# Reshaping a nanobody against a cold shock protein

The target was a CspA family cold shock protein from Sphingomonadaceae, and the binder was a 118-residue nanobody. All structures and binding changes here were predicted by computation, and none was confirmed by measurement.

Target sequence: MSLSNPFRKRPSTALVTQDLVCRSSELSGTVCFFNGAAGFGLITPDRGGGDAFVHVSAINASGLTRLSRNERVRYVLRTDSRGQTCAHDLVLLDG

Starting nanobody: EVQLQESGGGLVQAGGSLRLSCAASGSFSDIKFMGWYRQAPGKQREVVAVILSSGITFYVDSVKGRFTISRDNAKNTVYLQMNSLKPEDTAVYYCNVLSKKSGDEEEWGKGTLVTVSS

Here is the predicted structure of the unmutated complex.
Amino acid sequence: MSLSNPFRKRPSTALVTQDLVCRSSELSGTVCFFNGAAGFGLITPDRGGGDAFVHVSAINASGLTRLSRNERVRYVLRTDSRGQTCAHDLVLLDG
Amino acid sequence: EVQLQESGGGLVQAGGSLRLSCAASGSFSDIKFMGWYRQAPGKQREVVAVILSSGITFYVDSVKGRFTISRDNAKNTVYLQMNSLKPEDTAVYYCNVLSKKSGDEEEWGKGTLVTVSS
Repeated sequence: MSLSNPFRKRPSTALVTQDLVCRSSELSGTVCFFNGAAGFGLITPDRGGGDAFVHVSAINASGLTRLSRNERVRYVLRTDSRGQTCAHDLVLLDG
Repeated sequence: EVQLQESGGGLVQAGGSLRLSCAASGSFSDIKFMGWYRQAPGKQREVVAVILSSGITFYVDSVKGRFTISRDNAKNTVYLQMNSLKPEDTAVYYCNVLSKKSGDEEEWGKGTLVTVSS
């Protein structure tokens, strides 16, 4: 009864903490480009609009080493003082 | 499918300016982005600036406010205006393009050397 099985399908339950932190700004989309040598990726947002830019530093800060085309991700957008907006805090989704 | 020809590199004093150009030939209707990258001696290649087909631009922090990427759609040419150059900007600068037809494969230019003397 108390068995935790690591082979069960990925939990569909997002942690409540993750919802609290990013719910109002949380976005989801599909990776349409990544090249480690190029140093960035592009995410096509589910809600439409233009692709979101993600720098490799934000990918690494999310605990990832790379992205693959067609991967599903959750992310937030952050805009710097010069008005440049990039994706951050990426989480891979089961697809 | 797309061929790139870069120009505008050279030697310049710190504080000076250069304008790089990269003319693209071949299929132009489906370009996803064009960009400029650089590789300094002993360093990894890094993205400098990217312009998406939407017109949205991205700059690495070290060049914000000094460099401007732009595109002339009539000439299929991307430019990098580099102002207030510093010795740390010394690198080989590469143009690249991703078209939607090429999928995940970028096309790269041969590179043009920019040397900024102190």

Numbering runs sequentially along each chain, without an antibody scheme. Residues are the nanobody's unless marked as the target's; both chains have an F33.

The starting design lay across the target's strands, covering a greasy patch of F33, F40, L42 and F53. The nanobody met it with F33 from CDR1, Y37 from the framework, V50, L52 and F58 from CDR2, and L98 and E106 from CDR3. Around it, K32, K64 and D104 formed salt bridges with target D51, D80 and R69, respectively.

Each mutant was built from, and compared with, the best design so far, called the parent.

## 1. F33Y and L52W

With F33Y and L52W, predicted affinity for the target fell sharply. In the parent, binder F33 rested against target F33, F40 and L42, and L52 also touched that leucine. The mutant could not be placed reliably, so its contacts are unknown. Enlarging both side chains may have crowded the patch. The pair was dropped.

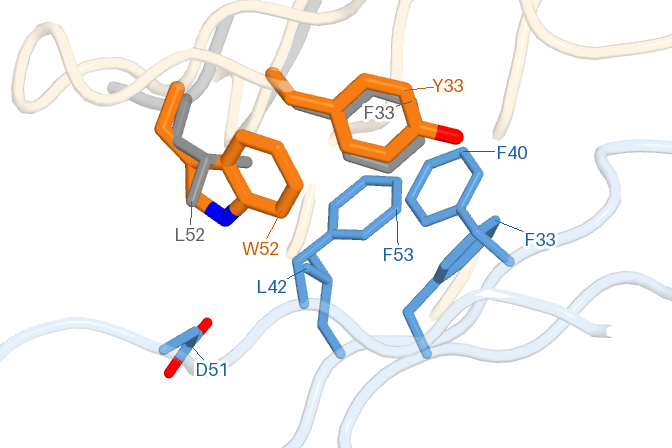
F33Y and L52W, superimposed on the parent's pose near target F33, F40, L42, D51 and F53, with old side chains gray, new ones orange and target residues blue. In every panel, a dashed line is a polar contact in that particular model; the description keeps to bonds found in a majority of the models.

## 2. F33I and L98N

The complex bearing F33I and L98N was predicted to be looser than the parent's. I33 still reached target F33 and L42 but lost F40. N98 stayed against target F33, while E106 lost touch with it. Trading a ring for a branched chain and a leucine for a polar amide probably thinned the hydrophobic cover. Neither was kept.

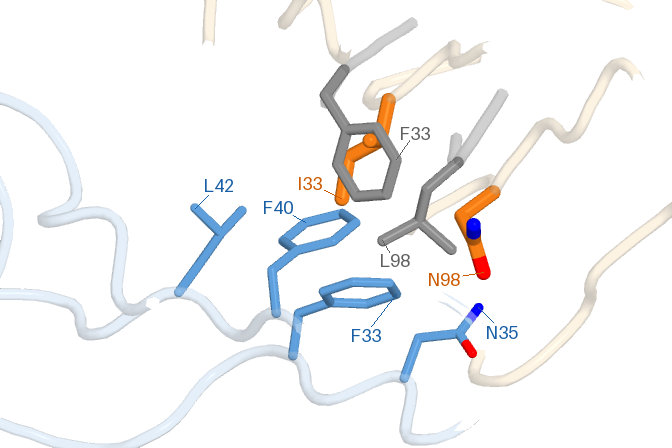
F33I and L98N beside target F33, N35, F40 and L42.

## 3. V50F

Consider V50F, which left predicted binding about the same. The valine touched target F40 and F53, the phenylalanine only F40, and the pose shifted. L52 and I56 picked up target F53 and V47 reached A38, but F58 lost target Q84 and C86, and Y59 lost its backbone hydrogen bond to Q84. Gains and losses seemingly cancelled, and valine stayed.

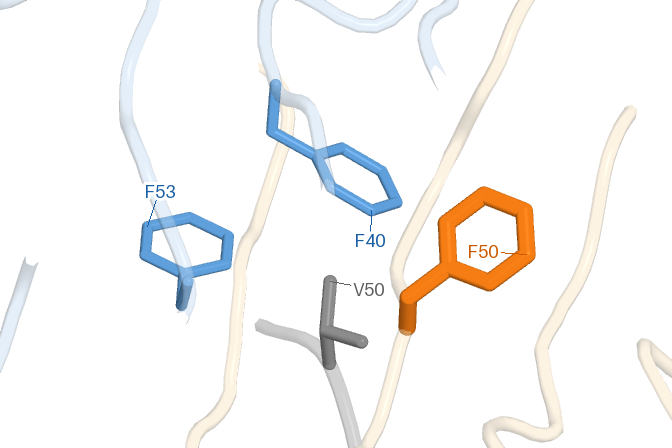
V50F with target F40 and F53.

## 4. F33W

For F33W, the computed call was weaker binding than the parent's. Tryptophan touched the same target residues as phenylalanine: F33, F40 and L42. The contacts therefore don't explain the loss, although the larger ring may have fitted less comfortably. It was set aside.

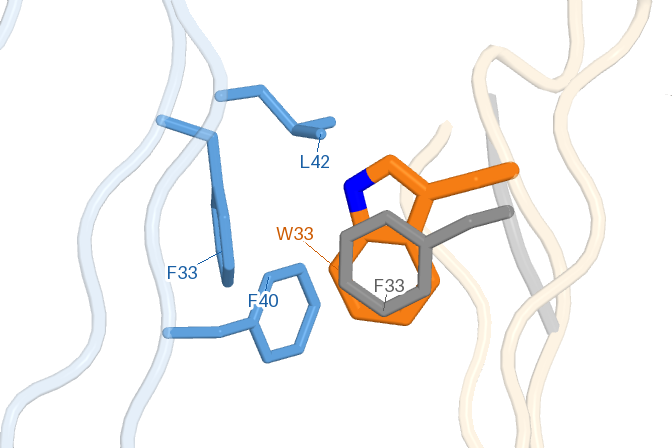
F33W among target F33, F40 and L42.

## 5. F33L

F33L is worth a look because it impaired predicted binding. Leucine kept target F40 and L42 but missed target F33, and V50 slipped off target F40. An unfavorable approach between D61 and target D80 also vanished, without rescuing the mutant. Being hydrophobic was apparently not enough at this position, so phenylalanine remained.

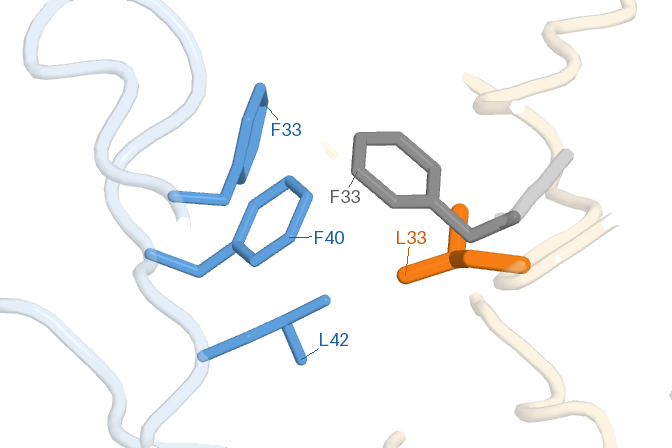
F33L next to target F33, F40 and L42.

## 6. E106W

With E106W, modelled affinity worsened. The CDR3 glutamate had leaned on target F33 and hydrogen-bonded to target N35, whereas tryptophan found no lasting contact. K64 also came close to the similarly charged target R82. The bulky ring likely gave up useful interactions without replacing them, and it was discarded.

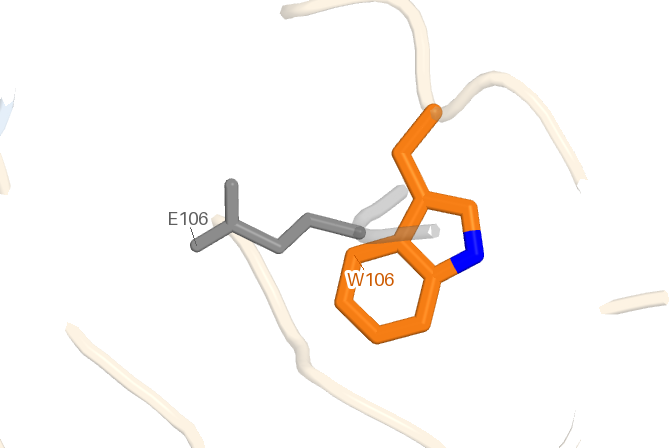
E106W, with the parent superimposed on the mutant's pose and no target residue near enough to draw.

## 7. F58Y

The complex carrying F58Y was expected to be about as tight as the parent's. Tyrosine preserved the ring's contacts with target F53, Q84 and C86, and L52 additionally reached target F53. This partly polar spot seemed to tolerate a hydroxyl without rewarding it. The parent stood.

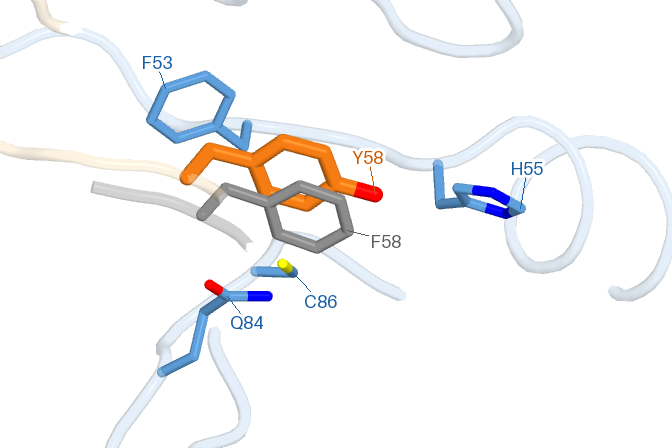
F58Y alongside target F53, H55, Q84 and C86.

## 8. T57S and E106L

Take T57S and E106L, which together made little difference to predicted binding. Position 57 only grazed target Q84, before and after. L106 exchanged the glutamate's contacts with target F33 and N35 for one with A38. Meanwhile, Y37 hydrogen-bonded to the backbone of target A38, and the D104 backbone to target N35, perhaps compensating. Neither substitution was retained.

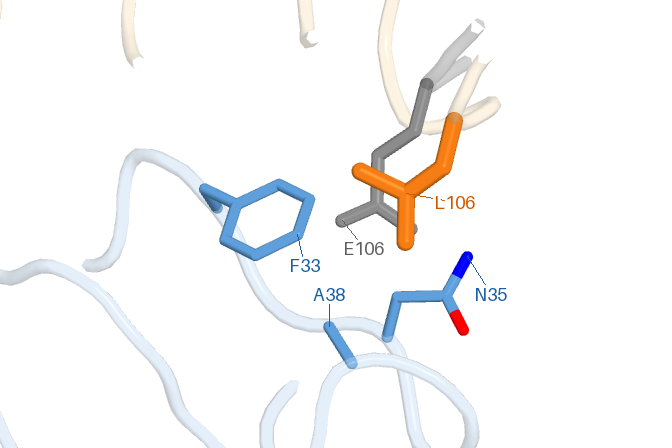
E106L near target F33, N35 and A38.

## 9. M34A

For M34A, the prediction was stronger binding. Neither methionine nor alanine made lasting contact with the target, so the contacts offer no explanation. This CDR1 position usually points into a nanobody's core, and shrinking it may have let the neighboring F33 settle differently. The mutant became the parent.

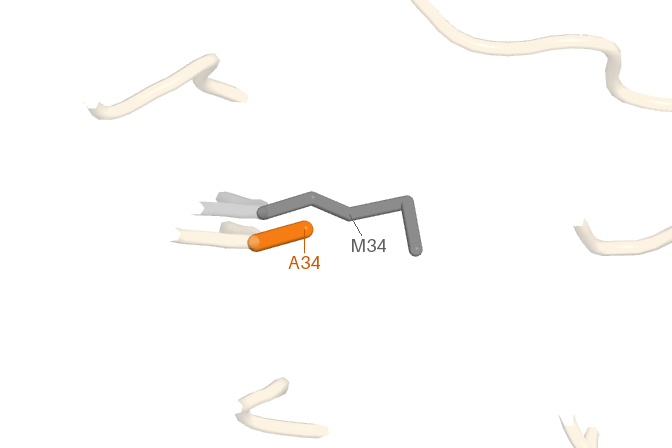
M34A, with no target residue close enough to show.

## 10. F33L and F58I

F33L with F58I deserves a look because it severely impaired predicted binding. L33 touched target F40 and L42 but again missed target F33. I58 held target F53 and Q84 but lost C86. A salt bridge from K32 to target D51 and a V47 contact with target F40 did not compensate. F33L had already hurt alone, and removing another ring may have deepened the loss. Both were dropped.

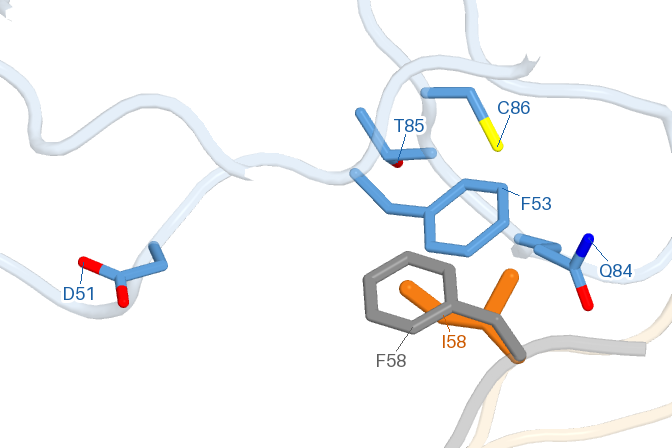
F58I with target D51, F53, Q84, T85 and C86.

## 11. Y59F and L98Y

With Y59F and L98Y, computed affinity declined. Position 59 kept its hydrogen bond to target Q84, which runs through the binder's backbone and needs no hydroxyl. Y98 stayed against target F33 and added a hydrogen bond to the backbone of target C32, while K32 paired with target D51. These apparent gains leave the decline unexplained, and the pair was not kept.

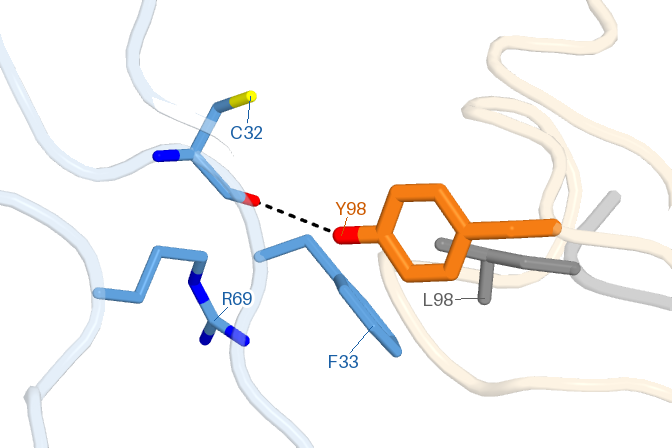
L98Y beside target C32, F33 and R69.

## 12. L52G and L98Y

The complex bearing L52G and L98Y was predicted to be much looser. Glycine gave up the leucine's contact with target L42 and only brushed target F53. Y98 touched target C32 and F33, again bonding to the C32 backbone. V47 and I56 gained contacts, but K64 lost its salt bridge to target D80. Removing the leucine plausibly left a hydrophobic gap, though the tyrosine may share the blame. The parent was unchanged.

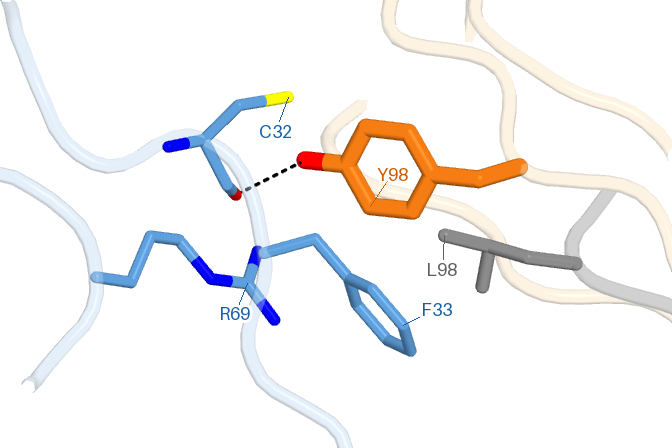
L98Y in this mutant, near target C32, F33 and R69.

## 13. S53G and D104N

Now consider S53G and D104N, which helped predicted binding. Position 53 had no lasting target contact in either form. D104 had touched target R69 and formed a salt bridge with it, while N104 had no persistent partner. The contacts don't account for the gain; exposed salt bridges can be worth little, and glycine may have relaxed CDR2. Both substitutions were carried forward.

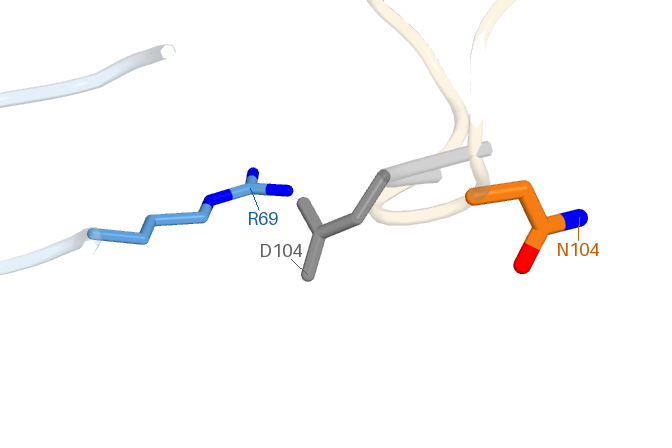
D104N and target R69.

## 14. F58W and E106L

For F58W with E106L, the computed call was tighter binding. W58 kept target F53 and Q84 and traded C86 for H55, another ring to lie against. L106 lost the glutamate's hydrogen bond but nestled against target F33, N35 and A38. N104 now touched target F33 and hydrogen-bonded to the target's backbone at F34, as K32 did at C32.

Better packing at both sites may explain the gain. E106L had been neutral alongside T57S, but on a different parent, so neither substitution can take sole credit. This mutant became the parent.

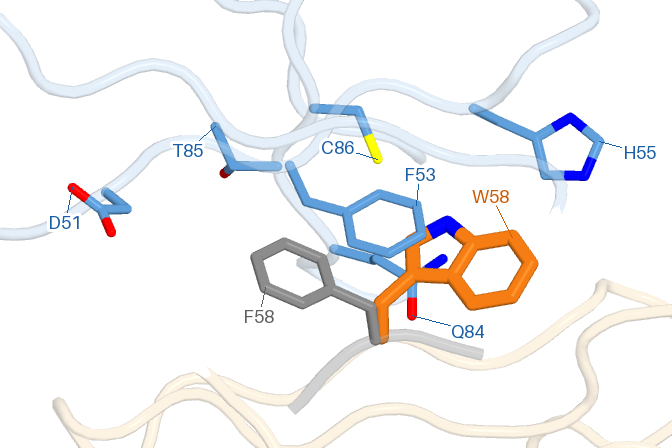
F58W among target D51, F53, H55, Q84, T85 and C86.

## 15. W58N and N104Y

W58N with N104Y merits a look because it greatly weakened predicted binding. N58 still touched target F53 and Q84, even hydrogen-bonding to the latter, but lost H55. Y104 lay against target R69, abandoning the asparagine's contacts and hydrogen bonds along target F33, F34 and N35. K32 also lost its bond to the target C32 backbone. Either the missing ring or the broken polar network could be responsible, and both substitutions were rejected.

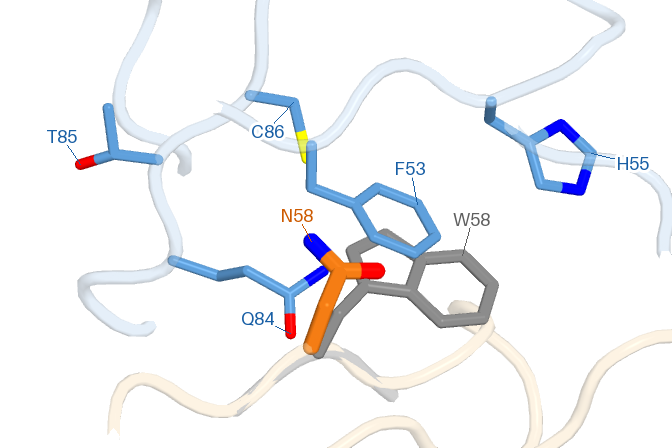
W58N with target F53, H55, Q84, T85 and C86.

## 16. F33Y

With F33Y alone, predicted affinity dropped steeply. Tyrosine kept target F33 and F40 and added L42. K32 exchanged its hydrogen bond to the target C32 backbone for a salt bridge with target D51, and N104 lost target F33. Burying a hydroxyl among greasy side chains is costly, which may explain why such a small addition hurt so much. Phenylalanine stayed.

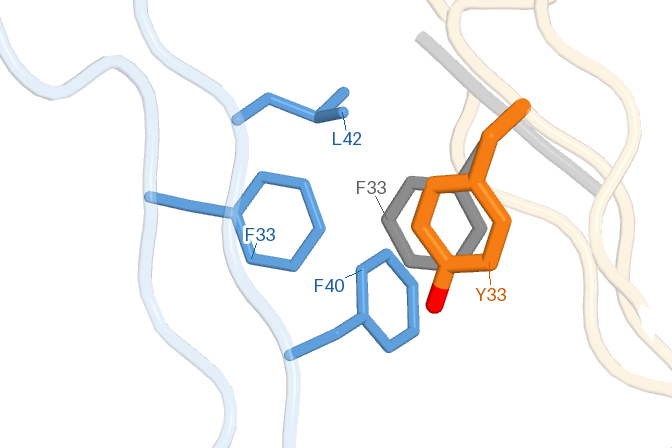
F33Y against target F33, F40 and L42.

## What this target wants

The best design was mutant 14, carrying M34A, S53G, F58W, D104N and E106L. It was predicted to bind far better than the starting design, with a confidently modelled interface.

Final nanobody: EVQLQESGGGLVQAGGSLRLSCAASGSFSDIKFAGWYRQAPGKQREVVAVILGSGITWYVDSVKGRFTISRDNAKNTVYLQMNSLKPEDTAVYYCNVLSKKSGNELEWGKGTLVTVSS

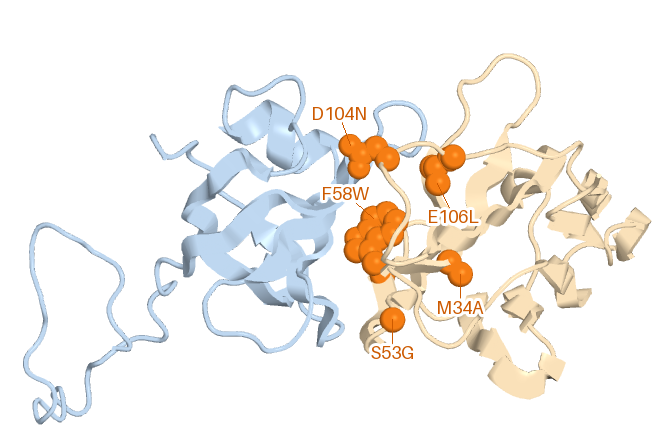
The whole final complex, with the target pale blue, the nanobody pale orange and side chains that differ from the start shown as orange spheres.

The predictions favor hydrophobic cover over target F33, F40, L42 and F53, centered on phenylalanine at binder position 33. Y37, V47, V50, L52 and L98 completed that cover. Position 58 appears to want an aromatic ring, with tryptophan reaching target H55.

At the edges, the favored design placed leucine at 106 and asparagine at 104, along target F33 to N35. It kept K64 paired with target D80 and the Y59 backbone bonded to target Q84. Away from direct contact, alanine helped at 34, and glycine at 53 was part of a favorable pair.

The predictions argue against tyrosine, tryptophan or leucine at 33, and tryptophan at 106. Replacing L52 or L98, losing the ring at 58, and putting tyrosine at 104 also fared poorly, though only in combinations. An extra hydrogen bond or salt bridge was no guarantee of better predicted binding, and appeared to matter less than the fit against the target's aromatic patch.